User: Here are a DUF3489 domain-containing protein from Rhodobacterales and a nanobody designed against it, both numbered sequentially.

Target: MTNTDIQTANGVSATKAVSPKTTRAAQLRQMLTRKSGATIAQIQLAFAWQPHTARAAISSLRKAGAVVERSDTPKGSVYRIVQEDVPQ

Starting nanobody: QVQLQESGGGLVQAGGSLRLSCAASGSDSTPDGMGWYRQAPGKQRELVAHSTSDGYTDYADSVKGRFTISRDNAKNTVYLQMNSLKPEDTAVYYCNAIQFDYGLNEYQYWGQGTQVTVSS

Co-folded model of the target and the binder:
Amino acid sequence: MTNTDIQTANGVSATKAVSPKTTRAAQLRQMLTRKSGATIAQIQLAFAWQPHTARAAISSLRKAGAVVERSDTPKGSVYRIVQEDVPQ
Amino acid sequence: QVQLQESGGGLVQAGGSLRLSCAASGSDSTPDGMGWYRQAPGKQRELVAHSTSDGYTDYADSVKGRFTISRDNAKNTVYLQMNSLKPEDTAVYYCNAIQFDYGLNEYQYWGQGTQVTVSS
């Protein structure tokens, strides 16, 4: 499976040439749904984003209706999607 | 498409202040991130300050305490207040916006740049 990262150039990025099983949105939501959530560093690594880009992506999820909690720790911010039922 | 229009650059003496503005147009919603980069002659473009639509801010270490980024989300406008300017701050300053689509494909947009010159 080929993963094609979108590289930004002069305001428009090329779309992916590969058909992954899930969108980047689904992948980020899945990552944030875990009990531990994810740090900015973990999100950066998973998507090859800079820190401010990762934070902008979280902002985009909130605009789309996700309820994302932020917990500030000495190790950095941890983001987690609030779930109605967490039986784990 | 997002279009960015910068204003507020110019010539200022060291120790002085300038305020840059950047208005985004061509989108129904606030860009997910907006901020400023700068590029001095012969150097790579570097991040100066960035703000997300939900209010998180980041600064380069070299400008912390002197520069303040702010947003007016209703106007899709970002501002950079630059205080205690130094000759080293001389650069072309570029507005940048980051927008994600529903699948989190990233799009970046750039202004044409505004010159900031700090004389000693």

Where do they meet?

Reply: Mainly along the target's helix from P51 to K63, with W49 just before it and a second patch around R24, A25 and L28. All three nanobody CDRs and some framework take part. Every structure and change in binding here is computed, not measured. Each candidate is compared with the parent, the best design so far.

User: Does the binder mutation D101Y compromise binding relative to the parent?

Reply: Yes, it is predicted to. Neither side chain makes a steady target contact from this CDR3 position. Binder Y37 gains a hydrogen bond to target Q50 and binder T52 leaves target A56, but neither change clearly explains the loss.

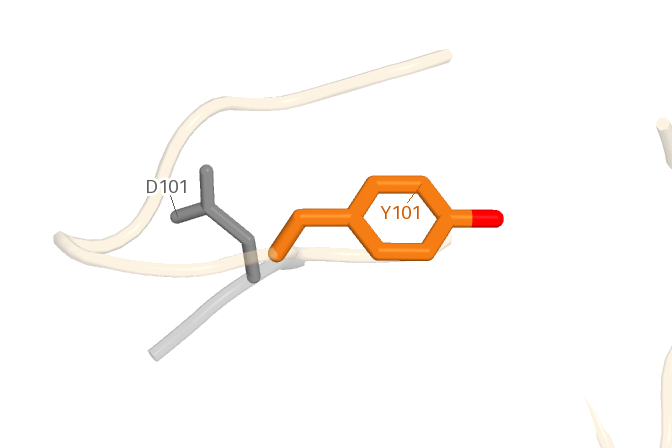
D101Y, with the old side chain gray and the new one orange; target residues, blue in these close-ups, are too distant to appear. These views use one predicted model apiece and draw its polar contacts as dashes; the text counts only contacts that most of the models share.

User: Would L104P outcompete the parent for the target?

Reply: No, it is expected to lose. The CDR3 leucine rests against target R24, A25 and L28, whereas proline only grazes target T23. The pose shifts, and binder G103 loses its backbone hydrogen bond to target R24. Proline probably both removes hydrophobic packing and constrains the loop.

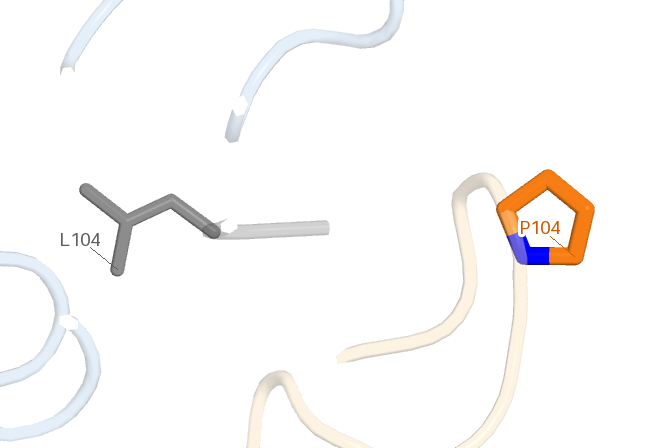
L104P, with the old binder laid onto the new pose and no target residue near enough to draw.

User: Assess whether D32T damages binding.

Reply: It does; predicted binding suffers badly. In CDR1, D32 packs against target A56 and S60 and forms a salt bridge with target K63. Neutral, branched threonine keeps only the S60 contact, suggesting that aspartate's shape and charge suit this spot.

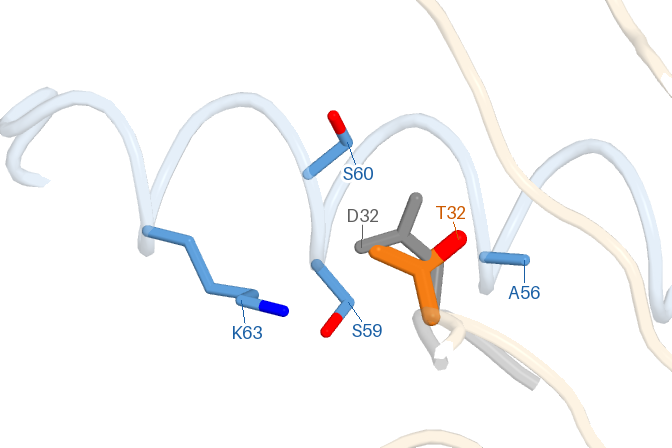
D32T beside target A56, S59, S60 and K63.

User: My colleague thinks E106Y binds more poorly than the parent. Is that true?

Reply: Yes, the prediction agrees. The CDR3 glutamate only brushes target W49 and T53, and tyrosine packs against both. However, binder G103 loses its backbone hydrogen bond to target R24, so the ring may gain contact at the expense of the loop's fit.

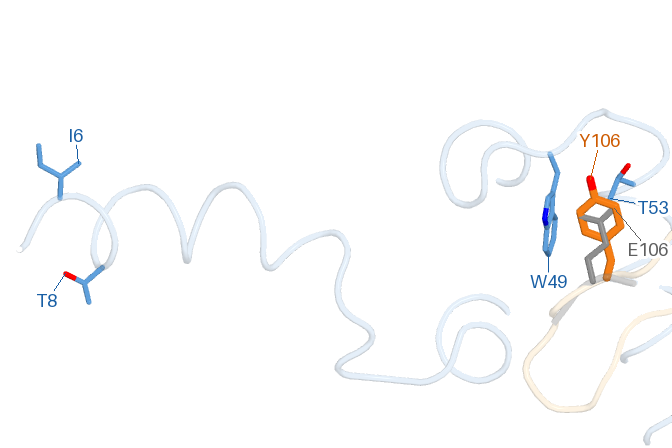
E106Y with target I6, T8, W49 and T53.

User: Could Y56I boost affinity?

Reply: No, predicted binding stays level. The CDR2 tyrosine packs against and hydrogen-bonds to target R55, which isoleucine hardly reaches. Binder D54 also loses its contacts with target S59, but binder D58 gains packing against target H52 and R55, perhaps compensating. The parent stays.

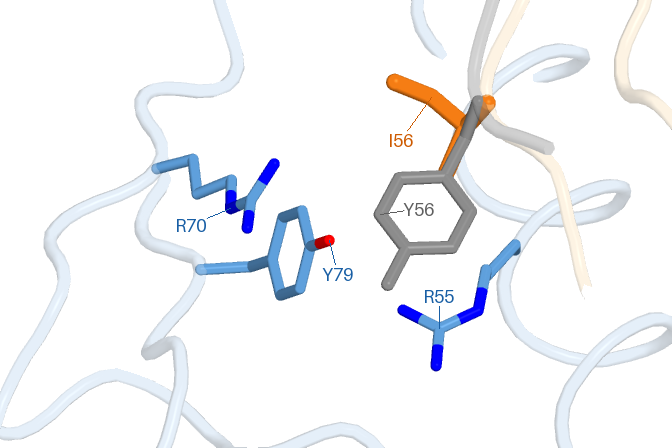
Y56I with target R55, R70 and Y79.

User: Does D32E compromise binding?

Reply: Yes, severely, by the prediction. Yet glutamate keeps the packing against target A56 and S60 and the salt bridge to K63. Binder D54 loses its backbone hydrogen bond to target S59, but that also happens harmlessly with Y56I. Charge alone seems insufficient; the longer side chain may fit less comfortably.

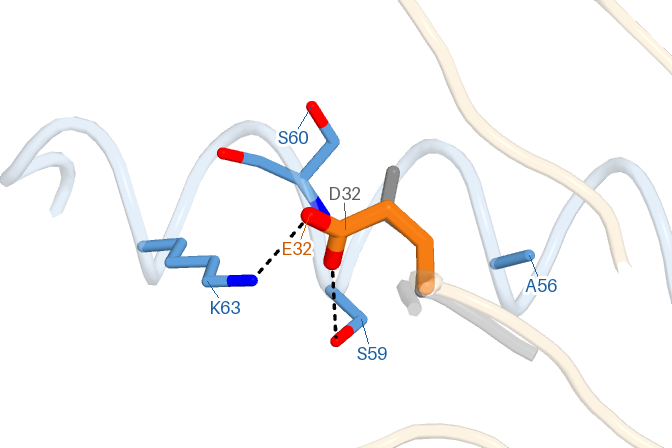
D32E beside target A56, S59, S60 and K63.

User: Would D32Q outcompete the parent?

Reply: No, it is expected to fall far behind. Glutamine still lies against target A56 and S60 but forms no salt bridge with K63. It has glutamate's extra length without the charge, which fits a preference for a short acidic residue.

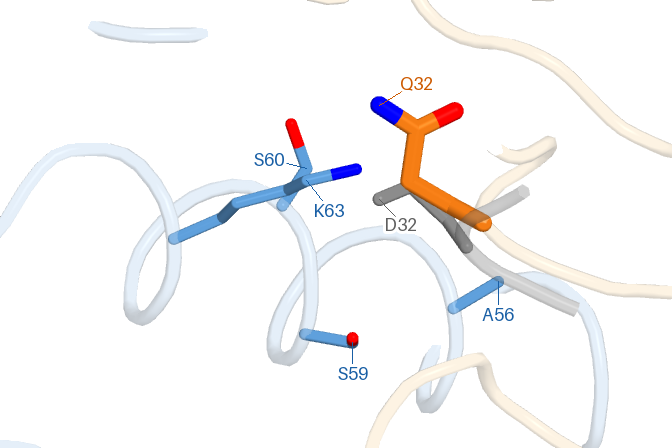
D32Q beside target A56, S59, S60 and K63.

User: Assess whether Q108F damages binding.

Reply: It doesn't; computed binding is stable. The CDR3 glutamine has no steady target contact, and phenylalanine only skims target T53, so the position seems peripheral. Binder E106 gains a salt bridge to target R24 and binder I98 meets target A56, without net benefit. The mutation is not kept.

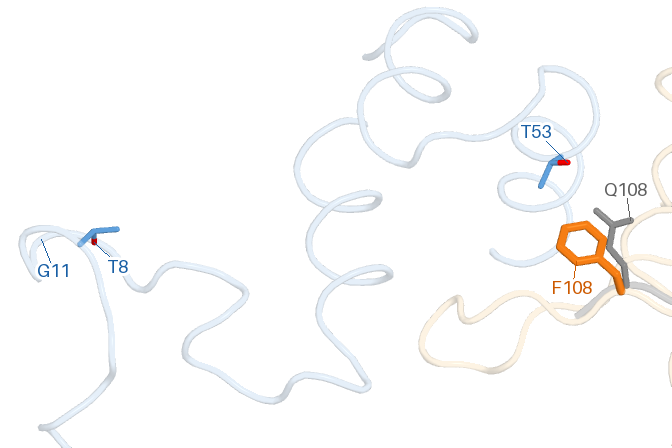
Q108F with target T8, G11 and T53.

User: Is my colleague right that H50L binds more poorly?

Reply: Yes, much more poorly in the prediction. Both side chains pack against target H52 from CDR2, but with leucine, binder D58 loses its salt bridge to target R55, binder T52 leaves target A56, and binder G103 loses its bond to target R24. Despite some new CDR3 packing, leucine may seat the helix less well than the flat, polar histidine ring.

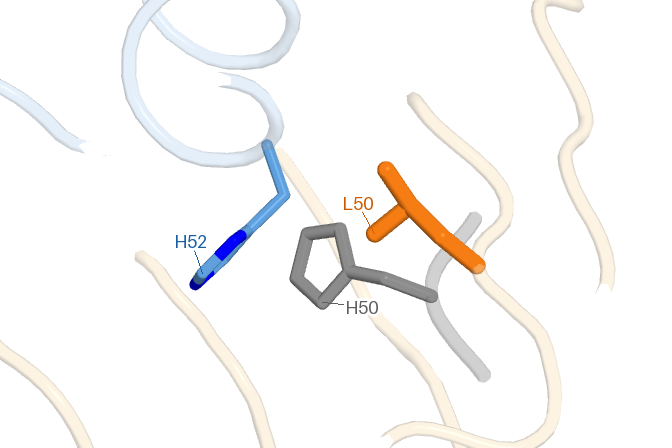
H50L against target H52.

User: Could I98V boost affinity?

Reply: No, it is predicted to reduce it. The CDR3 isoleucine packs against target T53, while valine, a carbon smaller, makes only glancing contact with target H52, T53 and A56. Binder F100 now reaches T53, but the snug fit is probably lost.

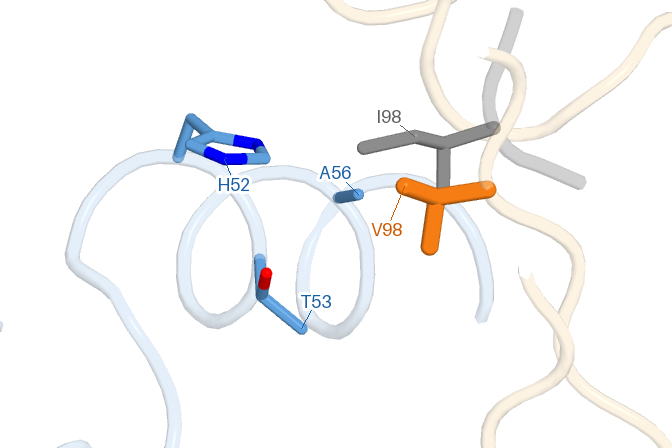
I98V with target H52, T53 and A56.

User: Does G103L compromise binding?

Reply: No, it's a predicted improvement. The CDR3 glycine hydrogen-bonds backbone to backbone with target R24 and A25. Leucine keeps the A25 bond, gives up the R24 bond and packs against target T23, while binder D58 gains packing against target H52 and R55. The added nonpolar contact plausibly outweighs the lost bond. This candidate becomes the parent.

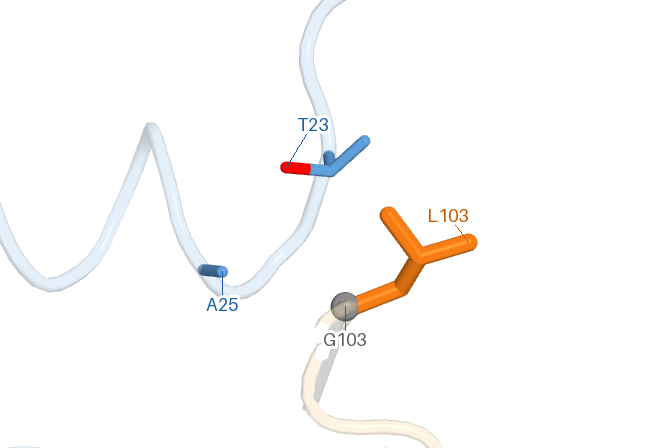
G103L with target T23 and A25.

User: Would T57P outcompete this parent?

Reply: Yes, it is expected to. Neither residue steadily touches the target, and binder D54 even loses its packing and backbone hydrogen bond with target S59, so contacts don't explain the gain. Proline may stiffen CDR2 in a useful shape. The parent now carries G103L and T57P.

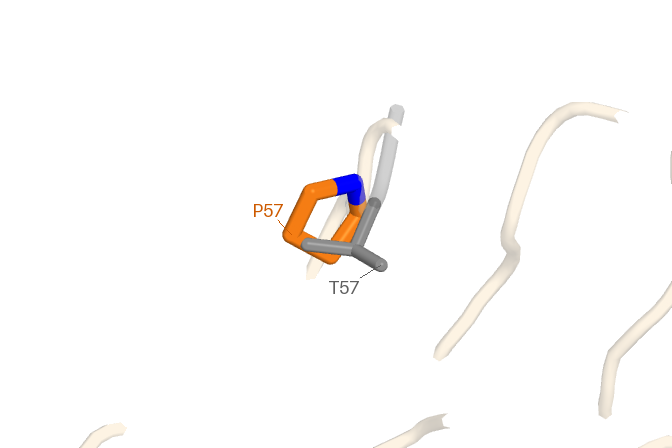
T57P, with no target residue near enough to draw.

User: Assess whether D32Y damages binding.

Reply: It does; modelled binding drops sharply. Tyrosine spreads over target A56, S59, S60 and K63, but the salt bridge disappears, as does binder T30's backbone hydrogen bond to K63. Broader contact apparently cannot replace a compact, well-placed carboxylate.

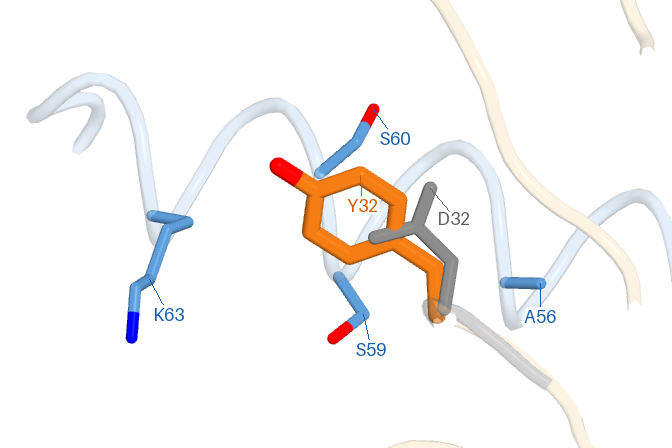
D32Y by target A56, S59, S60 and K63, with the old binder laid onto the new pose.

User: My colleague thinks D58N binds more poorly than the parent. What's your view?

Reply: No, predicted binding is comparable. In CDR2, asparagine still packs against target H52 and trades aspartate's salt bridge and packing with target R55 for a hydrogen bond. Binder Y56 also gains a hydrogen bond to that arginine, so neutral polar partners seem adequate. The parent stays.

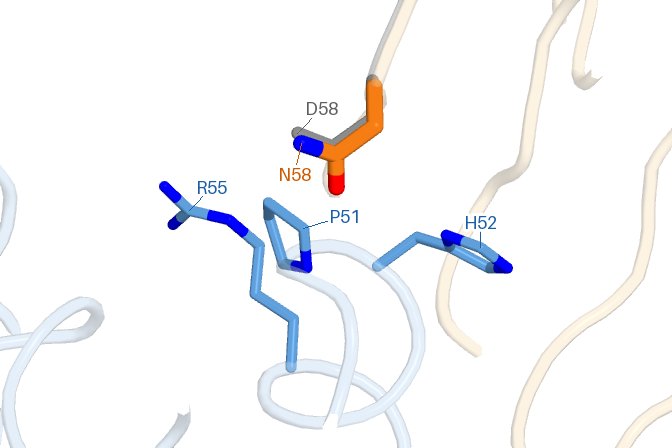
D58N with target P51, H52 and R55.

User: Could D54E boost affinity?

Reply: No, binding is expected to stay level. Glutamate preserves this CDR2 position's salt bridge to target R62 and adds packing and a hydrogen bond with target S59. Its greater flexibility may offset those gains, and it is not carried forward.

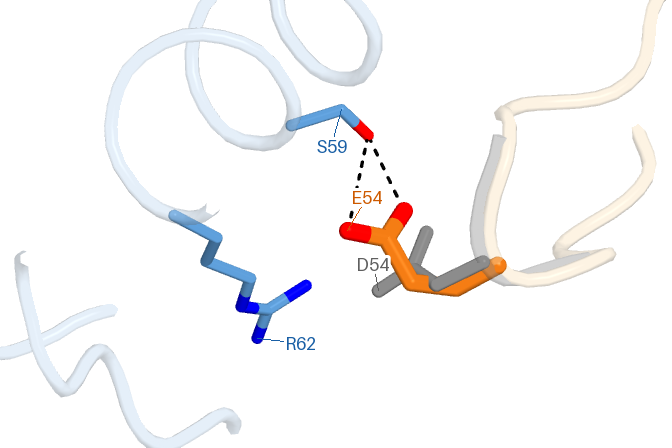
D54E with target S59 and R62.

User: Does F100M compromise binding?

Reply: Yes, in the prediction it does. Both CDR3 side chains touch target W49, A56, A57 and S60, and the binder even gains contacts elsewhere, so the contacts alone don't explain it. A rigid aromatic ring probably fills this patch beside the tryptophan better than flexible methionine.

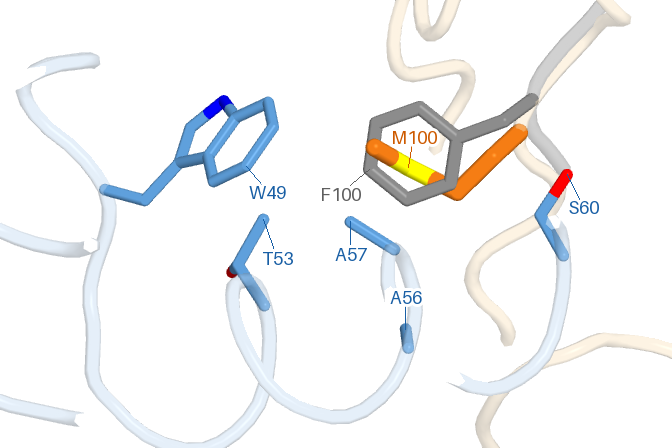
F100M with target W49, T53, A56, A57 and S60.

User: Would I98Y outcompete the parent?

Reply: No, it is expected to lose by a wide margin. Tyrosine packs against target T53 as isoleucine does, and binder E106 gains a hydrogen bond to target W49, so no lost contact accounts for it. With valine also weaker, the space seems sized for isoleucine.

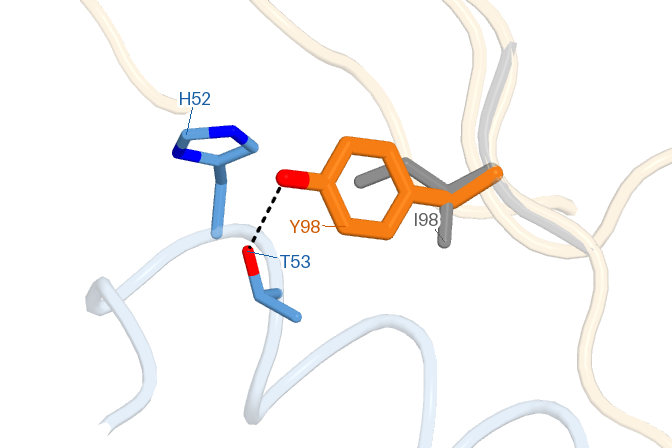
I98Y by target H52 and T53, with the old binder laid onto the new pose.

User: Assess whether T30A damages binding.

Reply: It doesn't; predicted binding holds steady. This CDR1 position hydrogen-bonds to target K63 through its backbone, which alanine does equally, so the threonine side chain seems dispensable. The parent stays.

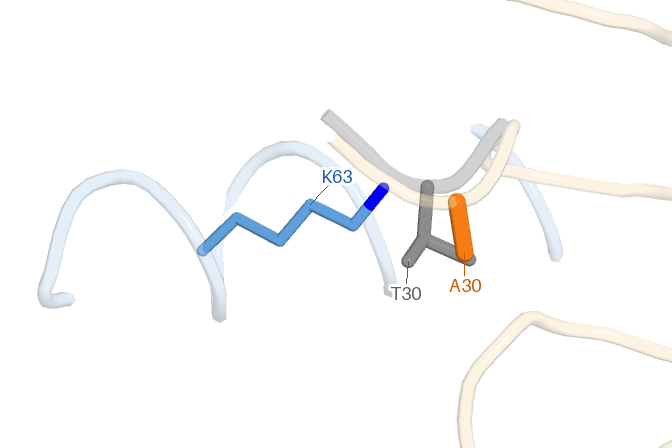
T30A with target K63.

User: Which design is best overall?

Reply: The one carrying G103L and T57P. It is predicted to bind far better than the start, with a confidently modelled interface.

Final nanobody: QVQLQESGGGLVQAGGSLRLSCAASGSDSTPDGMGWYRQAPGKQRELVAHSTSDGYPDYADSVKGRFTISRDNAKNTVYLQMNSLKPEDTAVYYCNAIQFDYLLNEYQYWGQGTQVTVSS

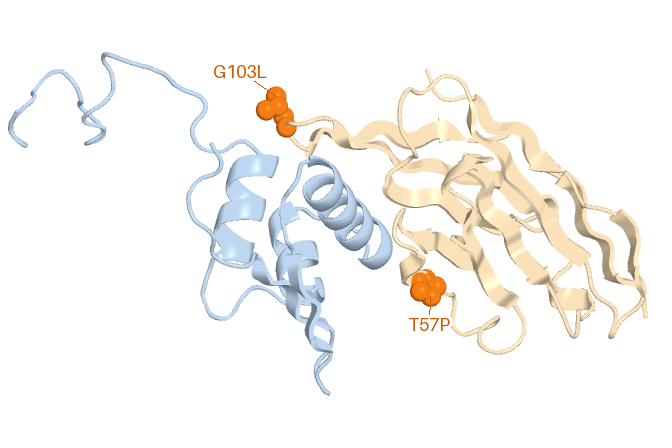
The final complex, target pale blue and binder pale orange, with the changed side chains as orange spheres.

User: What does this target want from a binder?

Reply: The predictions favor a close fit along its main helix: binder D32 against target A56, S60 and K63, H50 against target H52, I98 against target T53, and aromatic F100 beside target W49. At the second patch they favor leucines at binder 103 and 104, covering target T23, R24, A25 and L28. Proline at binder 57 helps, probably indirectly.

The target's arginines allow more freedom: binder 54 takes either acid opposite R62, and binder 58 takes aspartate or asparagine opposite R55. Binder 30, 56 and 108 each tolerate the substitution tried.

The predictions argue against replacing binder D32, even with glutamate, resizing I98, or putting leucine at 50, methionine at 100, proline at 104 or tyrosine at 101 or 106. Here, extra contacts count for less than side chains of the fitting size and shape.